# Minibinder mutations against a ketopantoate reductase family protein

The target is a ketopantoate reductase family protein from Bacillales, possibly just one domain of it. The site is a largely hydrophobic surface of strands and loops, with an exposed strand edge and a helix along one side. The minibinder has 94 residues.

Target: MGTKQNRLLIFGAGVIGSVYAVRFAQYGLDVTILARGKRLDELRRNGLRYNDNGTIKQIAVKTIEKLDNDDIYDFIFVPVRYDQAESALTALKDNQSKTIVTLINTIGYDTWLEIVGDRLLPGFPGAGGDI

Starting binder: MGLKSYKEKVLELFKELFGVDDSSIDFFILFFKYNKETGKMELVILALFKKDDDDDEEEYEIKTIPVEDLTPEQLEAIKQFMLEQIKKNPYYNQ

This is the structural model for those sequences.
Amino acid sequence: MGTKQNRLLIFGAGVIGSVYAVRFAQYGLDVTILARGKRLDELRRNGLRYNDNGTIKQIAVKTIEKLDNDDIYDFIFVPVRYDQAESALTALKDNQSKTIVTLINTIGYDTWLEIVGDRLLPGFPGAGGDI
Amino acid sequence: MGLKSYKEKVLELFKELFGVDDSSIDFFILFFKYNKETGKMELVILALFKKDDDDDEEEYEIKTIPVEDLTPEQLEAIKQFMLEQIKKNPYYNQ
Repeated sequence: MGTKQNRLLIFGAGVIGSVYAVRFAQYGLDVTILARGKRLDELRRNGLRYNDNGTIKQIAVKTIEKLDNDDIYDFIFVPVRYDQAESALTALKDNQSKTIVTLINTIGYDTWLEIVGDRLLPGFPGAGGDI
Repeated sequence: MGLKSYKEKVLELFKELFGVDDSSIDFFILFFKYNKETGKMELVILALFKKDDDDDEEEYEIKTIPVEDLTPEQLEAIKQFMLEQIKKNPYYNQ
């Protein structure tokens, strides 16, 4: 079967990135999280922990500590706080992936475009169904 | 009464585009992308679908639609949905 496999990277393992990674992993998407230090160790030991209606659950997730310039993802999601966006995008400057999607509910600024160019797309997430 | 949120209007568009009920869409990400080959702005939709347990098909779809193919009402709903998300950003008022 000629099934398309999109490689997804969550660039940042903070609270926001973990929420998106949980959703992607729950649906079996090929998702990887970039993480470092204690957070990387925690993810490798315990996976992603999340609250499912009062019950803490875990889901395994692929991790990387370093993103090489020639390691290509179909989508790199940048789920960081507004004040961390420039730093995160700077770390992506030389990676050759073609689509970098911010998930911070804003339109990009000129300084962000100077770093990653027209690869930068502001993404706007939502939950399906009622409420 | 026909009071629908902008998100509900966006989900109605997805029902038509993907051929599913809005309850079948679990999560989505919208973004606009400029297509250099056509010179046209496009809406890109990444959507995660709720599926039956015995379905081995992909659980998501990415669809790209030229903005000119949207009705004015659909485009307005998308823009307003995005604006609502922007206004929720704590740095918007800076």

Nothing here is measured: the structures are modelled, and each change in binding reflects how a structure predictor rates that variant's interface.

In the starting model, the binder's first strand pairs with the target, with binder D26, F28 and L30 making backbone hydrogen bonds to target G128, G126 and F124, respectively. The binder's second and third strands lie against the target helix carrying R23 and Y27, and its second helix meets target N105 and F124. Each mutant is compared with the parent, meaning the best design so far. All mutations are in the binder.

## The first strand and its surroundings

I25S changes a loop residue just ahead of the first strand, where isoleucine only grazes target G128 and G129. Predicted binding is essentially unchanged, and the parent stays. Serine brushes the same glycines, while binder K7 picks up packing against target A127. The isoleucine probably buries too little target surface to be missed.

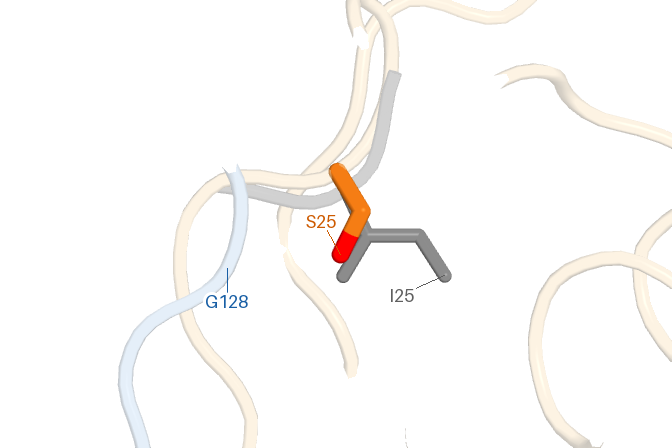
I25S near target G128, with the old side chain in gray, the new one in orange and the target's residues in blue. These views use one predicted model apiece and draw its polar contacts as dashes; some don't hold up in repeat predictions, and the text doesn't count them.

S23A sits in the same loop, at a serine with no consistent contact to the target. Predicted affinity stays about level, so the mutation is not kept. Alanine makes no lasting contact either, and the hydroxyl appears dispensable.

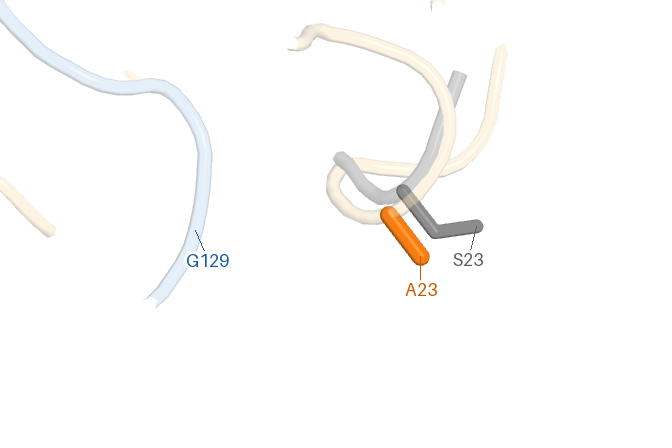
S23A, shown with target G129.

L48K puts a charge on the second strand, where leucine packs against target R23 and Y27. Predicted binding is reduced, and the parent stands. The model cannot place this mutant with confidence, so its contacts are unknown. Leucine likely suits the aromatic ring and the hydrocarbon stem of the arginine, whereas lysine would bring one positive charge close to another.

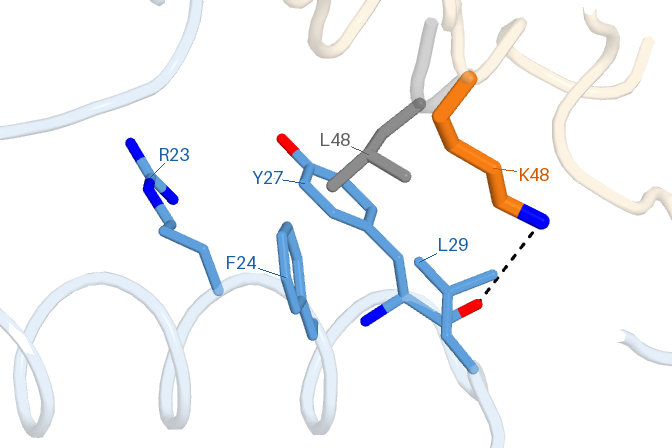
L48K among target R23, F24, Y27 and L29.

D26F replaces the aspartate at the start of the first strand. Besides its backbone bond to target G128, this residue forms a salt bridge with target R23 and both hydrogen bonds to and packs on target Y27. The mutant has lower predicted affinity and is dropped. No reliable bound arrangement emerges, but phenylalanine cannot make those polar side-chain interactions and may also be too large.

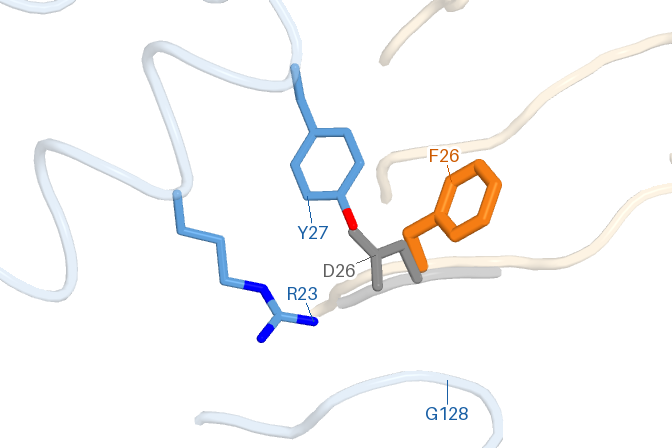
D26F beside target R23, Y27 and G128.

S23Q gives the loop serine, which has no regular partner on the target, a longer polar side chain. There is no real change in predicted binding, and the parent is retained. Glutamine finds no partner either, although binder F31 gains packing on target G123. Together with the alanine result, this suggests a tolerant position outside the interface.

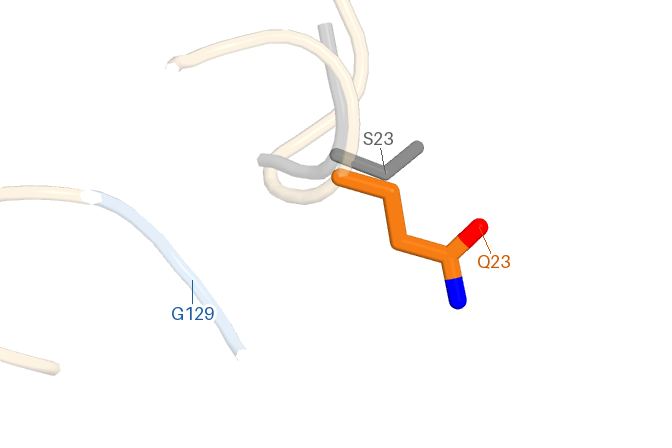
S23Q, shown with target G129.

L30V changes a first-strand residue that meets the target through a backbone hydrogen bond with F124. Predicted binding is improved, and this mutant becomes the parent. Valine keeps that bond, while binder F28 stops packing on target A127 and binder I86 on target I107. The contacts do not explain the gain. One possibility is that valine, being β-branched, favors the extended backbone needed for strand pairing.

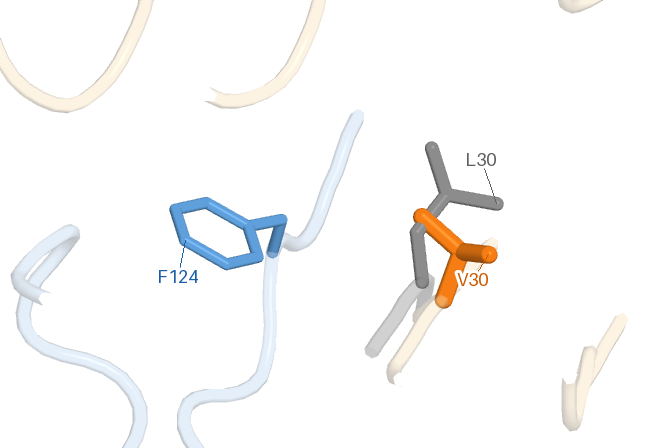
L30V next to target F124.

## Across the binder's sheet and helices

L48Y, made on the L30V parent, puts an aromatic ring in place of the leucine lying against target R23 and Y27. Predicted affinity is much lower, and leucine stays. The model gives no dependable placement. Since both lysine and tyrosine fare worse, this spot probably calls for a compact nonpolar side chain, with little room for a ring and its hydroxyl.

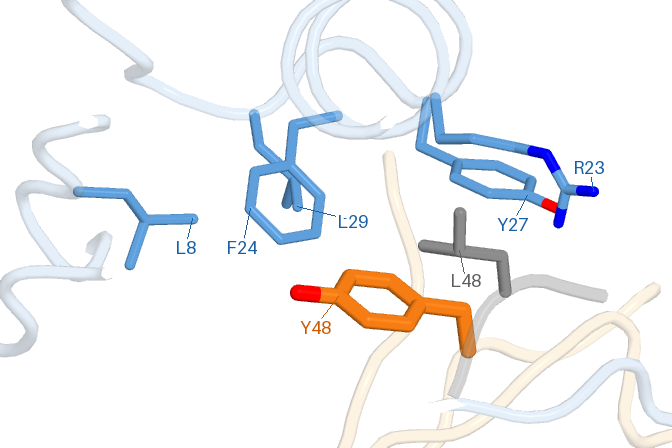
L48Y among target L8, R23, F24, Y27 and L29.

I62V trims one carbon from a third-strand isoleucine that packs on target N6 and F75. Predicted binding is sharply reduced, so the mutation is discarded. The complex can no longer be modelled with confidence. That is a large effect for so conservative a change, and it may mean that isoleucine's full length is needed to reach the target here.

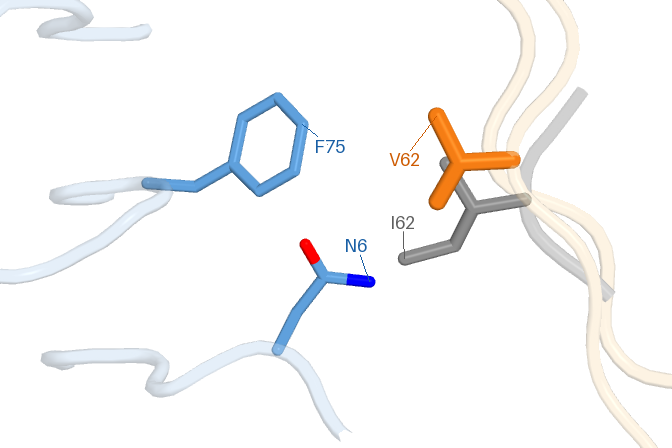
I62V with target N6 and F75.

D26Y returns to the aspartate that interacts with target R23 and Y27 and pairs with the backbone of target G128. The result is far lower predicted affinity, and the parent is kept. Again the binder's position is uncertain. Tyrosine's hydroxyl evidently does not stand in for the carboxylate, and both aromatic mutants point toward a preference for something short and polar.

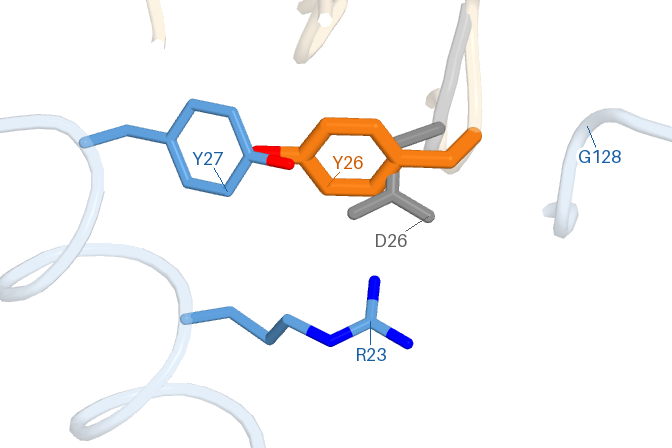
D26Y laid onto the parent's pose, with target R23, Y27 and G128.

K79I swaps a second-helix lysine, which has no persistent target contact, for a hydrophobic residue. Predicted binding holds roughly steady, and the change is not carried forward. Isoleucine stays clear of the target too, so the added nonpolar surface presumably has nothing there to pack against.

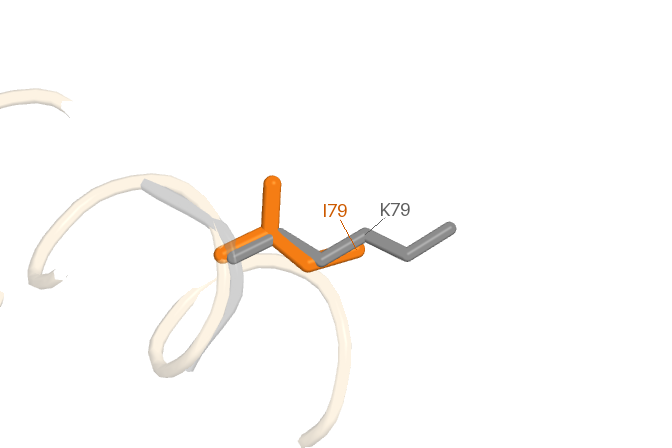
K79I, with no target residue close enough to be drawn.

L11S shrinks a first-helix leucine that rests on target G128. Predicted affinity is lower, so leucine is retained. Serine only skims target I131, and the surrounding contacts shift: binder V10 and D22 pack on target I131, and D22 hydrogen bonds to the backbone of target G129. Meanwhile, binder K7 loses its hydrogen bond to the backbone of target A127, binder F27 leaves target G126, and binder V44 leaves target F75. Leucine may help seat the glycine-rich target loop against the binder, a role the new contacts apparently do not replace.

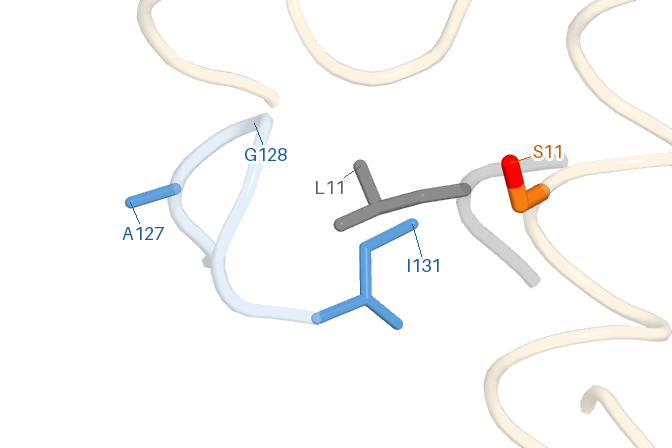
L11S near target A127, G128 and I131.

I62A cuts the isoleucine against target N6 and F75 back to a methyl group. Predicted binding is greatly reduced, and the parent stands. As with valine, there is no trustworthy model of the complex. Both shorter side chains fare badly, which supports the idea that this position must fill the space beside target F75.

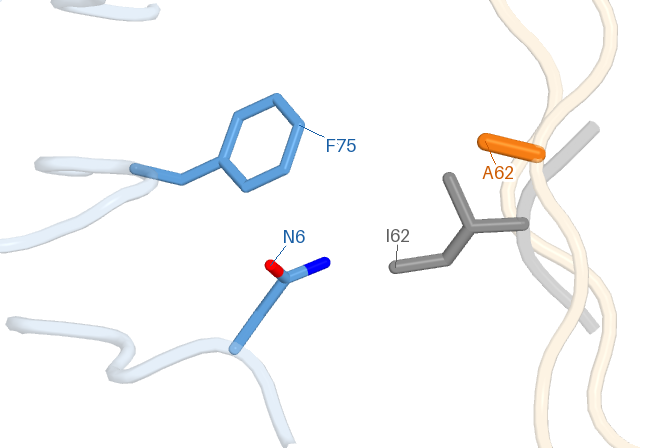
I62A with target N6 and F75.

F27P places proline in the first strand, where the binder's phenylalanine packs on target Y20, P125 and G126. Predicted affinity is far lower, and the mutant is set aside. Its binding mode is unresolved. Proline removes the aromatic ring, but it also lacks a backbone NH and restricts the chain's geometry. That could distort the strand right between binder D26 and F28, both of which pair with the target.

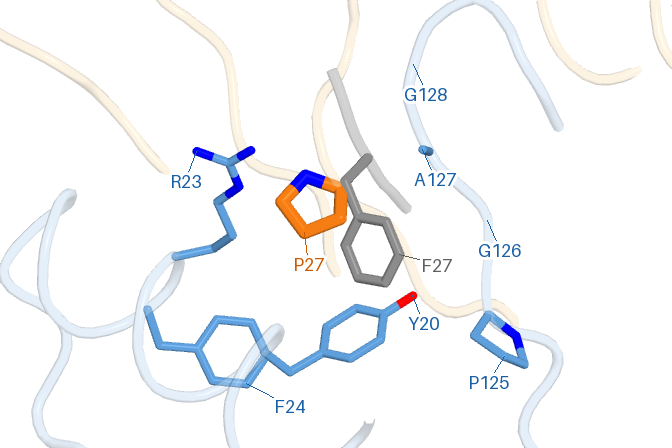
F27P with target Y20, R23, F24, P125, G126, A127 and G128.

## The rim of the interface and the strand pairing

Y60G removes a third-strand side chain altogether. In the parent, this tyrosine hydrogen bonds to target Q5 and packs on target G28 and L29. The mutant has higher predicted affinity and takes over as parent, carrying L30V with it. Glycine makes a backbone-to-backbone hydrogen bond with target Y27. Binder I29 gains packing on target Y20, binder I62 on target L8 and binder I86 on target I107, while the salt bridge between binder D26 and target R23 disappears. Removing the ring probably lets the sheet settle closer to the target. The lost salt bridge also suggests that this charge pair is not the whole reason aspartate suits binder position 26.

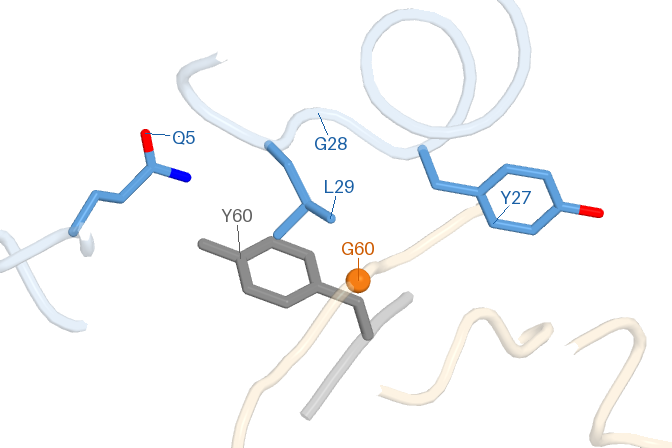
Y60G with target Q5, Y27, G28 and L29.

K33Y alters the far end of the first strand, where lysine hydrogen bonds to target T99 and packs on target L121. Predicted binding is strongly reduced, so lysine stays. Tyrosine still packs on L121 but makes no bond to T99. Lysine's flexible chain can lie along the leucine while its amine reaches the threonine, a combination the rigid ring seems unable to match.

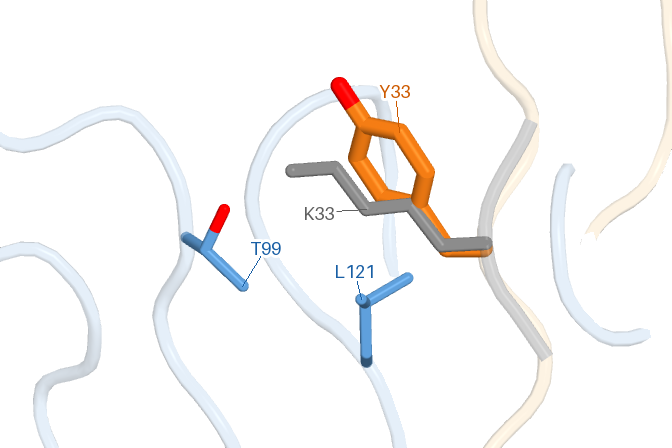
K33Y beside target T99 and L121.

Q85N shortens a second-helix glutamine that packs on target N105 and F124. Predicted affinity comes out lower, and the mutation is not adopted. Asparagine keeps the contact with N105 but misses F124, and binder I86 loses its packing on target I107. Because the amide group is preserved, the likely issue is reach.

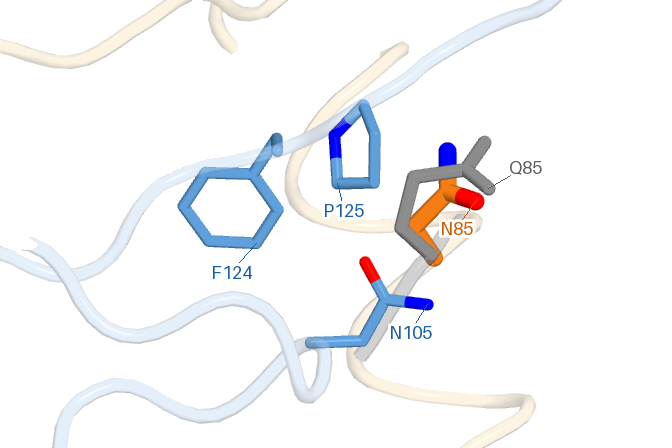
Q85N with target N105, F124 and P125.

Y91W enlarges the aromatic residue in the binder's C-terminal loop, where tyrosine packs on target Y82. Predicted binding is reduced, leaving the parent in place. Tryptophan packs on target I104 instead, and binder Y92 moves against target N105 and T106. Binder N89 loses its hydrogen bond to the backbone of target N105, and binder I86 comes off target I107. The larger ring appears to rearrange the tail at a greater cost than its new packing repays.

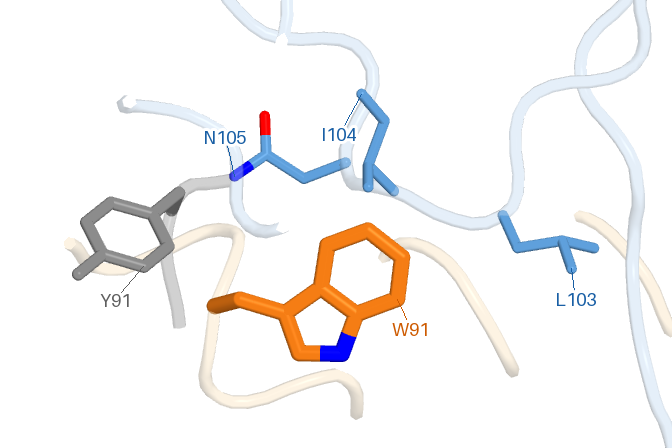
Y91W with target L103, I104 and N105, the old binder laid onto the new pose.

E58L replaces a third-strand glutamate that packs against target Y27. Predicted affinity is higher, and the mutation joins L30V and Y60G in the parent. Leucine keeps the Y27 contact and adds packing on target Q26. The glutamate had no salt bridge to the target, so a nonpolar side chain plausibly covers this face of the helix better, without the cost of partly burying a charge.

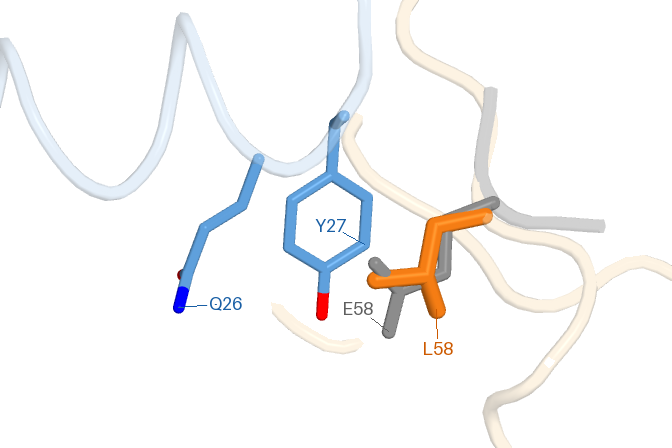
E58L against target Q26 and Y27.

F27E puts an acid in place of the binder phenylalanine that packs on target Y20, P125 and G126. Predicted binding is about the same, and the parent keeps phenylalanine. Glutamate gives up those contacts but packs on target R23 and forms a salt bridge with it. The two sets of interactions seem to roughly balance. With the ring replaceable, proline's poor result looks more like a backbone problem.

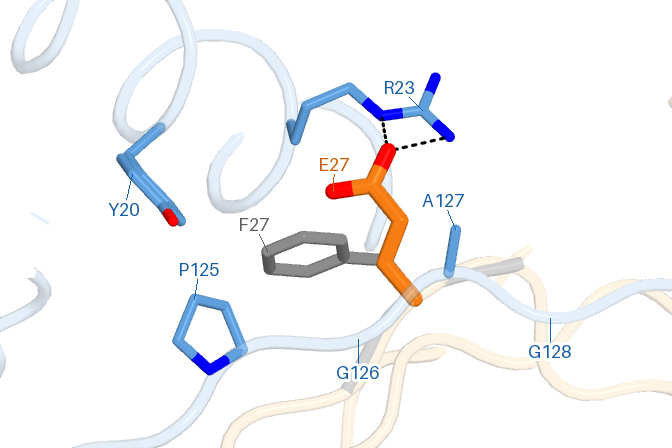
F27E with target Y20, R23, P125, G126, A127 and G128.

## The complex as a whole

The best design carries L30V, Y60G and E58L. Its predicted affinity is much higher than that of the starting binder, and its interface is modelled with confidence.

Final binder: MGLKSYKEKVLELFKELFGVDDSSIDFFIVFFKYNKETGKMELVILALFKKDDDDDELEGEIKTIPVEDLTPEQLEAIKQFMLEQIKKNPYYNQ

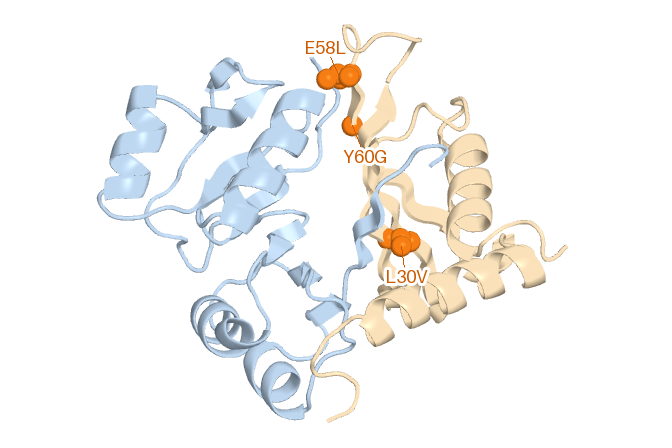
The whole final complex, with the target in pale blue, the binder in pale orange and the side chains that differ from the start as orange spheres.

The predictions favor a binder that pairs an undistorted strand with target F124, G126 and G128, with valine preferred to leucine at binder position 30. Beside this pairing, binder I29, F31, V44 and L46 cover the hydrophobic surface formed by target F24, F75, F77, V101 and L103, although these binder residues were not varied. Binder position 62 is predicted to need the full reach of isoleucine beside target F75, and position 11 prefers leucine to serine over target G128.

Along the target helix bearing R23 and Y27, the models favor leucines at binder positions 48 and 58, a short polar aspartate at 26, and glycine at 60, where the backbone can hydrogen bond to the target. Binder position 27 accepts either aromatic packing or a salt bridge. Toward the edges, the favored binder residues are K33 against target T99 and L121, Q85 reaching target F124, and Y91 on target Y82. The changes tried at binder positions 23, 25 and 79 make little predicted difference.

The predictions argue against proline in the pairing strand, aromatic rings at binder positions 26, 33 and 48, lysine at 48, tryptophan at 91, and shorter side chains at 11, 62 and 85.